# Editing a nanobody against a Clostridium ubiquitin-like domain

The target, a ubiquitin-like domain-containing protein from Clostridium (possibly just one domain of it): MNKVNNIIVTVRIKDKNRQADFDLPLDESLENVMNIVYPSLLQVNSVEEEMLKNKQFYINGKGLDKASTLRDNAIWDGSILEIY

The starting nanobody: EVQLVESGGGLVQPGGSLRLSCAASGFTVSDNYMSWVRQAPGKGLEWIGRIDDDGDTKYNPSLKSLVTISRDNSKNTLYLQMNSLRAEDTATYYCAKLVAYYGGGFVISLFDYWGQGTTVTVSS

Co-folded model of the target and the binder:
């Protein structure tokens, strides 16, 4: 099975004033994706897993379940994902 | 300094073919993940595909039969071949240099640098 669908999402950490565009997989959990995206935006090698547990993820003001995927939330190219 | 310059856009008839070029400087194309992305008028960005540093390609499933990404290492240039063009393929086409991050069974790519884009218009 070809696991092919990535989409382009702008990821923004609001209180750190950091953002970038990413090519993110539709079918991986947001938690798994953000374990990689969040440190890359902070320019560190890793962050504590408990730090990510305390973060809230939003698209267009709608909170997202960390165990869900971008596909589960019907997210498409050009969306902005905010992390508080 | 990293630069990406797309070229080869223009007016093409429906059913036609077109090859876009992305000339790179400041880095080696074959050492990096590279991507093509397009934006149709009034729409958001649409991922076309990428080529990794080993030359493996992945494509948007809706476009896979219509497009081919390739590169010419001697010219440090990335290409997008498009076939059977339709009016809906009218868009600005961008190339991008990516930084790849690997997870357990998946890849995330950061868009490091973008080109300026080249416009393709498909019209009779």
């Amino acid at each position: 099975m070809n696991k092919v669908n990535n989409i382009i999402v702008t990821v923004r950490i609001k209180d750190k004033n950091r953002q970038a565009d990413f090519d993110l997989p539709l079918d991986e959990s947001l938690e798994n994706v953000m374990n990689i995206v969040y440190p890359s935006l902070l320019q560190v090698n890793s962050v504590e897993e408990e730090m990510l547990k305390n973060k809230q993820f939003y698209i267009n003001g709608k909170g997202l379940d960390k165990a869900s995927t971008l596909r589960d939330n019907a997210i498409w190219d050009g969306s902005i994902l905010e992390i508080y | 300094e990293v630069q990406l310059v797309e070229s080869g856009g223009g007016l093409v008839q429906p059913g036609g073919s077109l090859r876009l070029s992305c000339a790179a400087s400041g880095f080696t194309v074959s050492d990096n993940y590279m991507s093509w992305v397009r934006q149709a008028p009034g729409k958001g960005l649409e991922w076309i595909g990428r080529i990794d540093d080993d030359g493996d390609t992945k494509y948007n499933p809706s476009l896979k039969s219509l497009v081919t990404i390739s590169r010419d290492n001697s010219k440090n240039t990335l290409y997008l071949q498009m076939n059977s063009l339709r009016a809906e393929d009218t868009a600005t086409y961008y190339c991008a240099k990516l930084v790849a991050y690997y997870g357990g069974g998946f890849v995330i790519s950061l868009f490091d640098y973008w080109g300026q884009g080249t416009t393709v218009t498909v019209s009779s």

The site centres on the target strand running through D21, F22 and D23, flanked by I8 on a neighbouring strand and by a helix carrying I36 and S40. The binder's CDR3 makes backbone hydrogen bonds to the central strand and reaches across to the helix. Its framework covers target I8, and R50 in CDR2 forms a salt bridge with target D23. Numbering is sequential along each chain and follows no antibody scheme.

All structures and binding outcomes here are computed predictions, not measurements. Each mutant is built on the best design so far, the baseline, and compared with it.

## CDR3 across the helix and strand

The first mutant combines Y102R and F106A. Binder Y102 only grazes target I36, while F106 lies against target P25, E28, N32 and I36. The pair comes out far behind in the prediction, with no reliable bound arrangement. Losing the ring probably uncovers a largely nonpolar patch, though the arginine may share the blame.

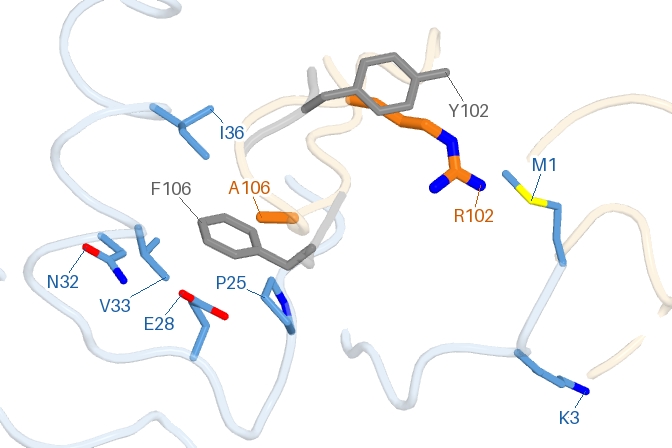
F106A and Y102R near target P25, E28, N32 and I36, with old side chains gray, new ones orange and target residues blue. Each close-up shows one of several predicted models, with close polar atoms joined by dashes; the description keeps to bonds found in a majority of the models.

Next come Y102S and L110W, changing the tyrosine beside target I36 and a leucine that rests on target F22. The prediction puts this mutant far behind and cannot place it with confidence. Tryptophan may be too bulky here, but its effect is mixed with the serine's.

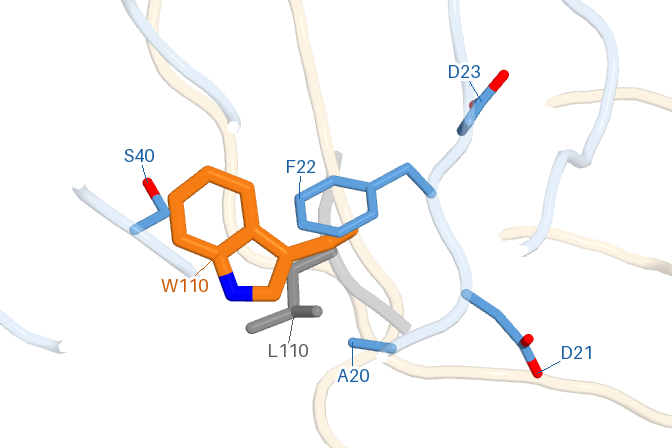
L110W beside target A20, D21, F22, D23 and S40.

R50K, G105Y and L110Y alter the arginine paired with target D23, a glycine with no lasting contact, and the leucine on target F22. Together they come out behind. Binder K50 keeps the salt bridge, Y105 brushes target M1, and Y110 covers target A20 as well as F22, so the contacts do not explain the setback.

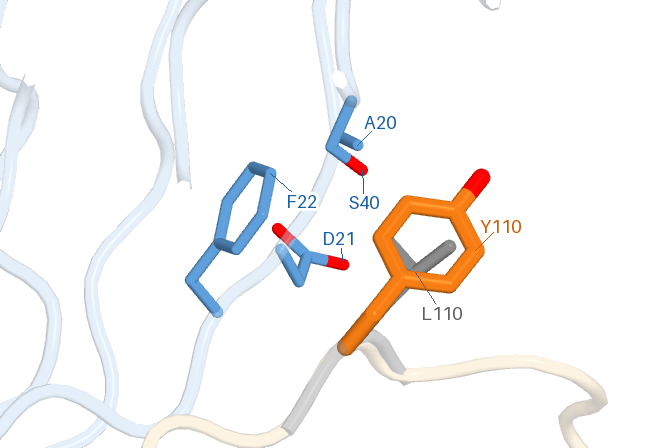
L110Y with target A20, D21, F22 and S40.

G103L adds a side chain to a CDR3 glycine that just reaches target I36. It falls behind in the prediction, and its placement is uncertain. Glycine allows backbone angles that leucine disfavours, so the loop may need that freedom or may simply lack room.

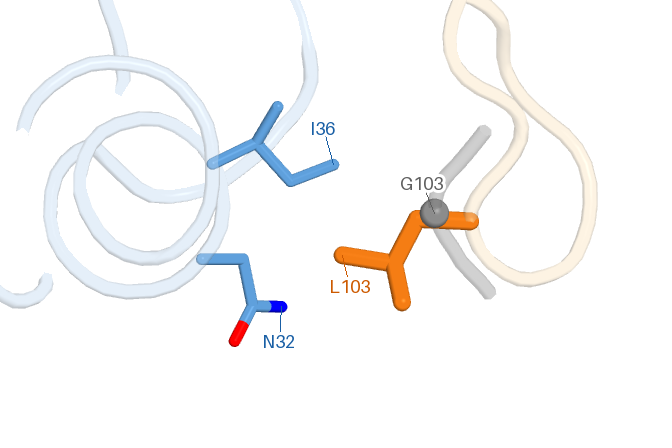
G103L near target N32 and I36.

Another mutant carries Y101S, L110F and F111V. Binder Y101 leans on target I36 and S40, and L110 on target F22. Binder F111 sits among target I8, D21, F22 and D23, its backbone hydrogen bonded to that of D21. This combination comes out behind, without a dependable model of the complex. Shrinking two aromatic side chains plausibly costs buried surface, though no edit is isolated.

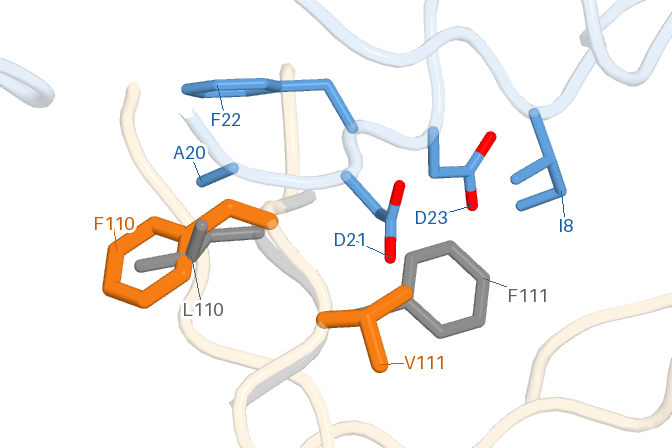
F111V and L110F beside target I8 and the strand from A20 to D23.

## Around target D23 and the N-terminus

S109G removes the side chain from a binder residue whose backbone pairs with that of target D23. The mutant comes out far ahead in the prediction and becomes the baseline. G109 keeps the pairing and adds a further backbone hydrogen bond to target D23.

The framework contacts shift too. Binder W47 now touches target D23 and makes a backbone hydrogen bond to target D77, binder W114 meets target I8, and binder P61 leaves target V4. Removing the serine side chain probably lets the loop settle closer to the strand, bringing the framework with it.

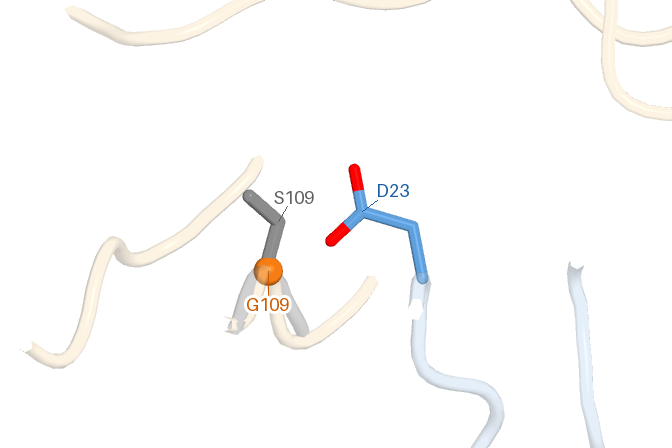
S109G next to target D23.

In CDR2, Y59F takes the hydroxyl off a tyrosine that skims target V4. The prediction is essentially level, and the edit is not kept. Phenylalanine makes the same glancing contact, suggesting that the hydroxyl contributes little.

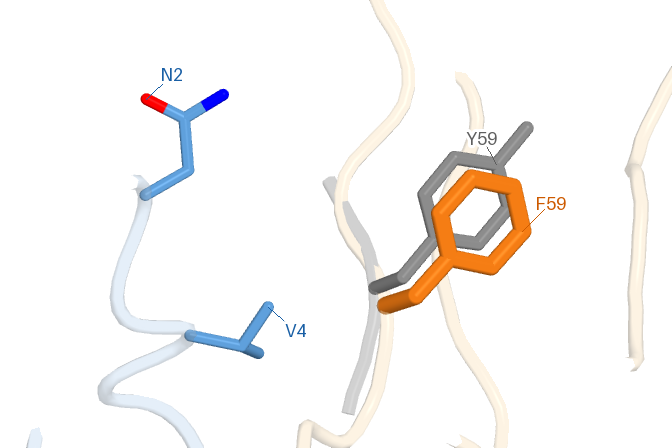
Y59F near target N2 and V4.

## The surface from target F22 to the helix

I108Y and F111K come together. Binder I108 nestles among target F22, L24, V33, I36 and V37, while F111 covers target I8 and D21 through D23. This mutant lands far behind, and no convincing complex emerges. Tyrosine may overfill the hydrophobic groove between strand and helix, and lysine would put a charge where a ring was buried. Either could be enough.

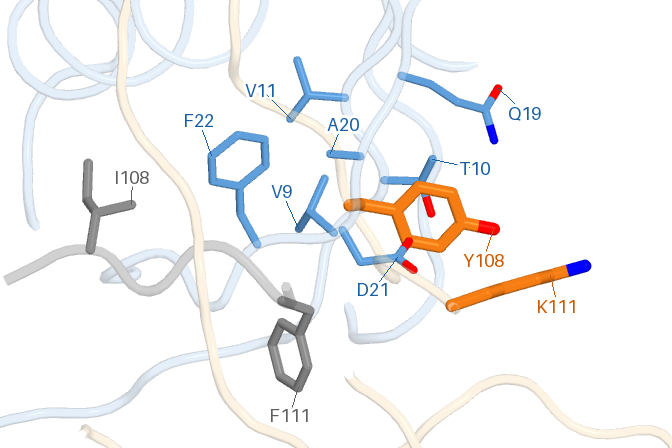
I108Y and F111K, laid onto the earlier design's pose, with target V9 to V11 and Q19 to F22.

L110W now appears alone, replacing the leucine on target F22. It comes out far behind in the prediction. The indole reaches target A20, F22, S40 and L41, but binder W114 loses its contact with target D21. The larger ring may gain its contacts by nudging the rest of the binder out of place, so touching more of the target need not mean fitting better.

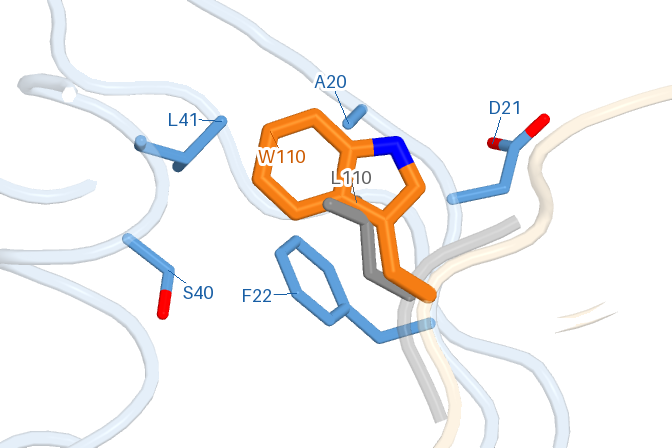
L110W among target A20, D21, F22, S40 and L41.

F106Y and V107T each introduce a hydroxyl. Binder F106 lies on target P25, E28, N32 and I36, and V107 lightly touches target N6, D23 and P25. The prediction puts the pair ahead, and both join S109G in the baseline. Y106 retains the ring's contacts except target N32, T107 makes a backbone hydrogen bond to target N6, and binder I108 regains target P25. Adding polarity with little change of shape may suit this rim of the site, though neither edit can be credited alone.

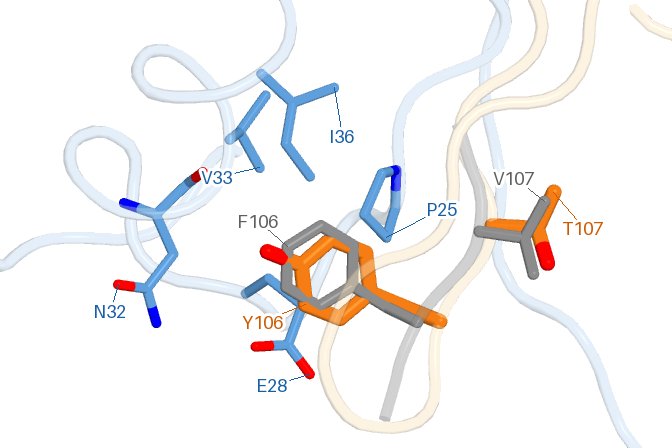
F106Y and V107T with target P25, E28, N32, V33 and I36.

## The strand pairing and the rim at target E28

G104Y and G109R replace two binder glycines, the first just within reach of target E28 and the second hydrogen bonded to target D23. The mutant comes out far behind, its position on the target unresolved. If even serine crowds position 109, arginine should be harder to fit, although the tyrosine could also disturb the loop.

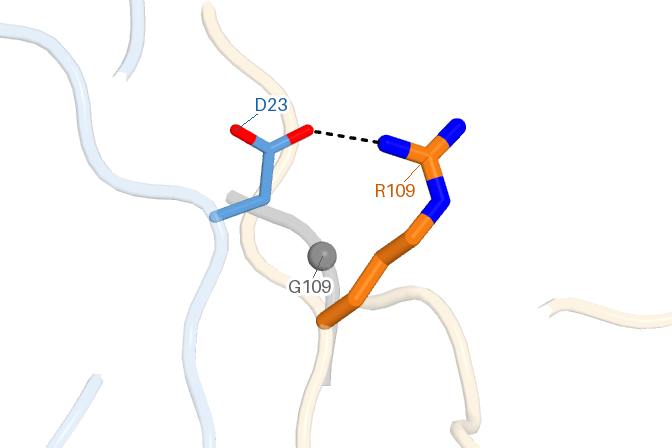
G109R beside target D23.

G109M and F111R change the residues whose backbones pair with target D23 and D21, with F111 also covering target I8 and F22. They finish far behind in the prediction, which offers no trustworthy arrangement. Crowding at the strand and a charge on a nonpolar patch are both plausible causes.

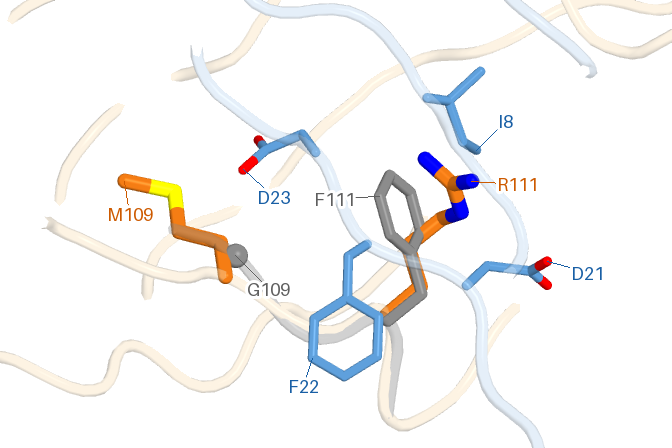
F111R and G109M, laid onto the earlier design's pose, with target I8, D21, F22 and D23.

In the mutant with Y102M, Y106R and L110H, the old Y102 grazes target I36, Y106 covers target P25, E28 and I36, and L110 rests on target F22. The result is far behind the baseline. M102 and H110 keep their predecessors' contacts, while R106 touches target P25 and D27 and forms a salt bridge with target E28. However, it leaves target I36, and binder Y101 loses target S40. An exposed salt bridge may be a poor trade for covering the helix, and the more polar histidine may add to the cost.

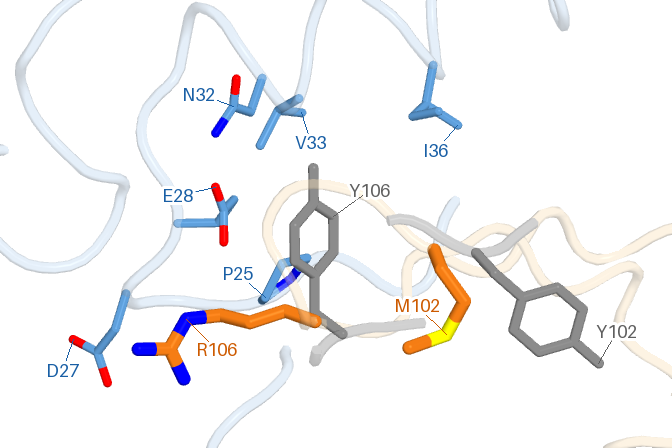
Y106R and Y102M near target P25, D27, E28 and I36.

## Along CDR3 and CDR2

V99N changes a residue near the start of CDR3 that makes no persistent contact with the target. It comes out about even and is set aside. The asparagine does not engage the target either, which probably explains the tolerance.

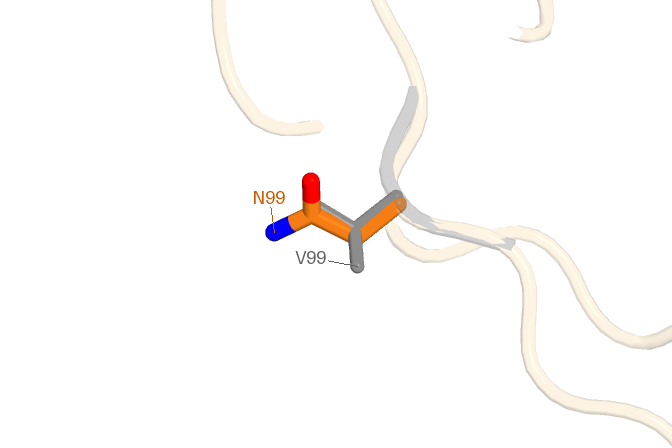
V99N, with no target residue close enough to draw.

Y102N, L110W and F111R alter the light touch on target I36, the leucine on target F22, and the ring over target I8 and D21 through D23. The prediction leaves this mutant far behind, with no clear binding mode. L110W was costly by itself and could account for that, though losing F111 may contribute.

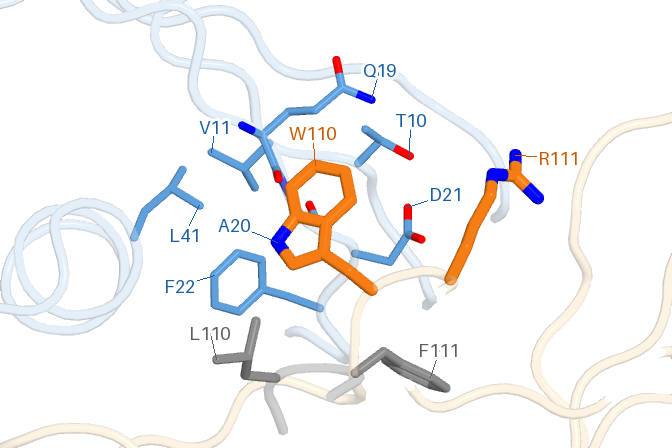
L110W and F111R, laid onto the earlier design's pose, with target T10, V11, Q19 to F22 and L41.

D54E lengthens an acidic CDR2 side chain that has no stable partner on the target. Predicted binding hardly moves, so the baseline stands. The glutamate keeps the charge and likewise finds no partner.

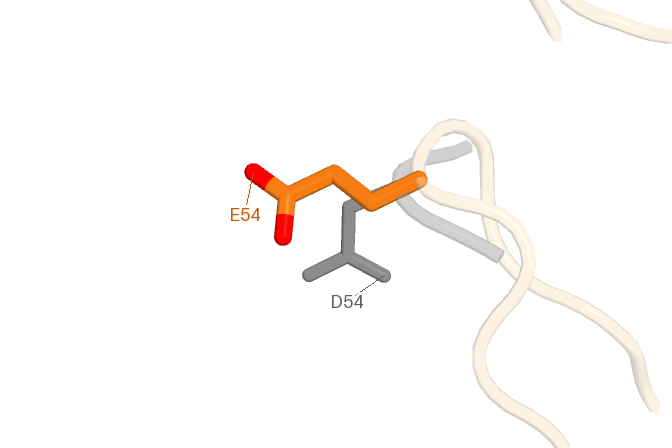
D54E, with no target residue within drawing distance.

D54E is then combined with A100P and D112E in CDR3, all at positions without sustained target contact. This mutant comes out ahead in the prediction, and all three edits are kept. None of the new residues engages the target steadily, so contacts do not explain the gain. Since D54E alone was neutral, the other edits or the combination probably matter. Proline might hold CDR3 nearer its bound shape, but that is conjecture.

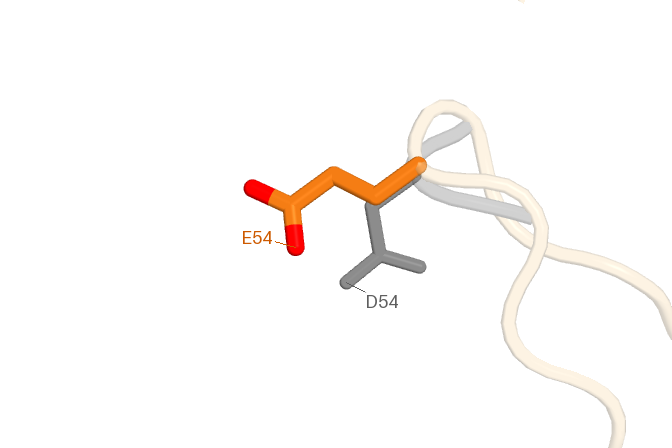
D54E in the combined mutant, with no target residue near enough to show.

## What this target wants

The best design carries D54E, A100P, F106Y, V107T, S109G and D112E. It comes out far ahead of the starting nanobody in the prediction, with a confidently modelled interface.

Its sequence: EVQLVESGGGLVQPGGSLRLSCAASGFTVSDNYMSWVRQAPGKGLEWIGRIDDEGDTKYNPSLKSLVTISRDNSKNTLYLQMNSLRAEDTATYYCAKLVPYYGGGYTIGLFEYWGQGTTVTVSS

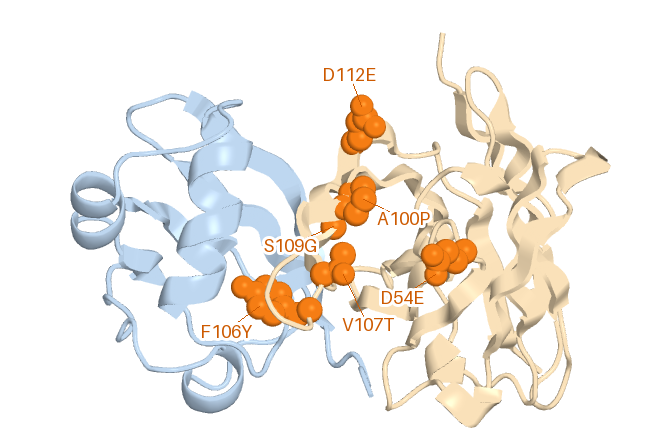
The whole final complex, with the target pale blue, the binder pale orange and side chains that differ from the start as orange spheres.

The predictions favour a CDR3 that lies close along the target strand, with binder G109 and F111 pairing through their backbones with target D23 and D21. Glycine at 109 is the clearest single gain. Around it they favour moderately sized hydrophobic side chains: I108 in the groove beside the helix, L110 on target F22, and the F111 ring by target I8. The case for I108 and F111 rests on their contacts and on combined edits.

Binder Y101 and Y106 supply aromatic cover for the helix, and the mildly polar Y106 and T107 are favoured as a pair. Outside CDR3, binder V37, L45, W47 and W114 surround target I8, although these were never edited, and binder R50 offers a positive charge to target D23.

The predictions disfavour tryptophan at binder position 110 and leucine at 103, each tested alone. They also disfavour combinations that put bulk at 109, put charge at 111, or remove the ring at 101 or 106. A close backbone fit with well-covered nonpolar surface appears to count for more than extra side-chain contacts.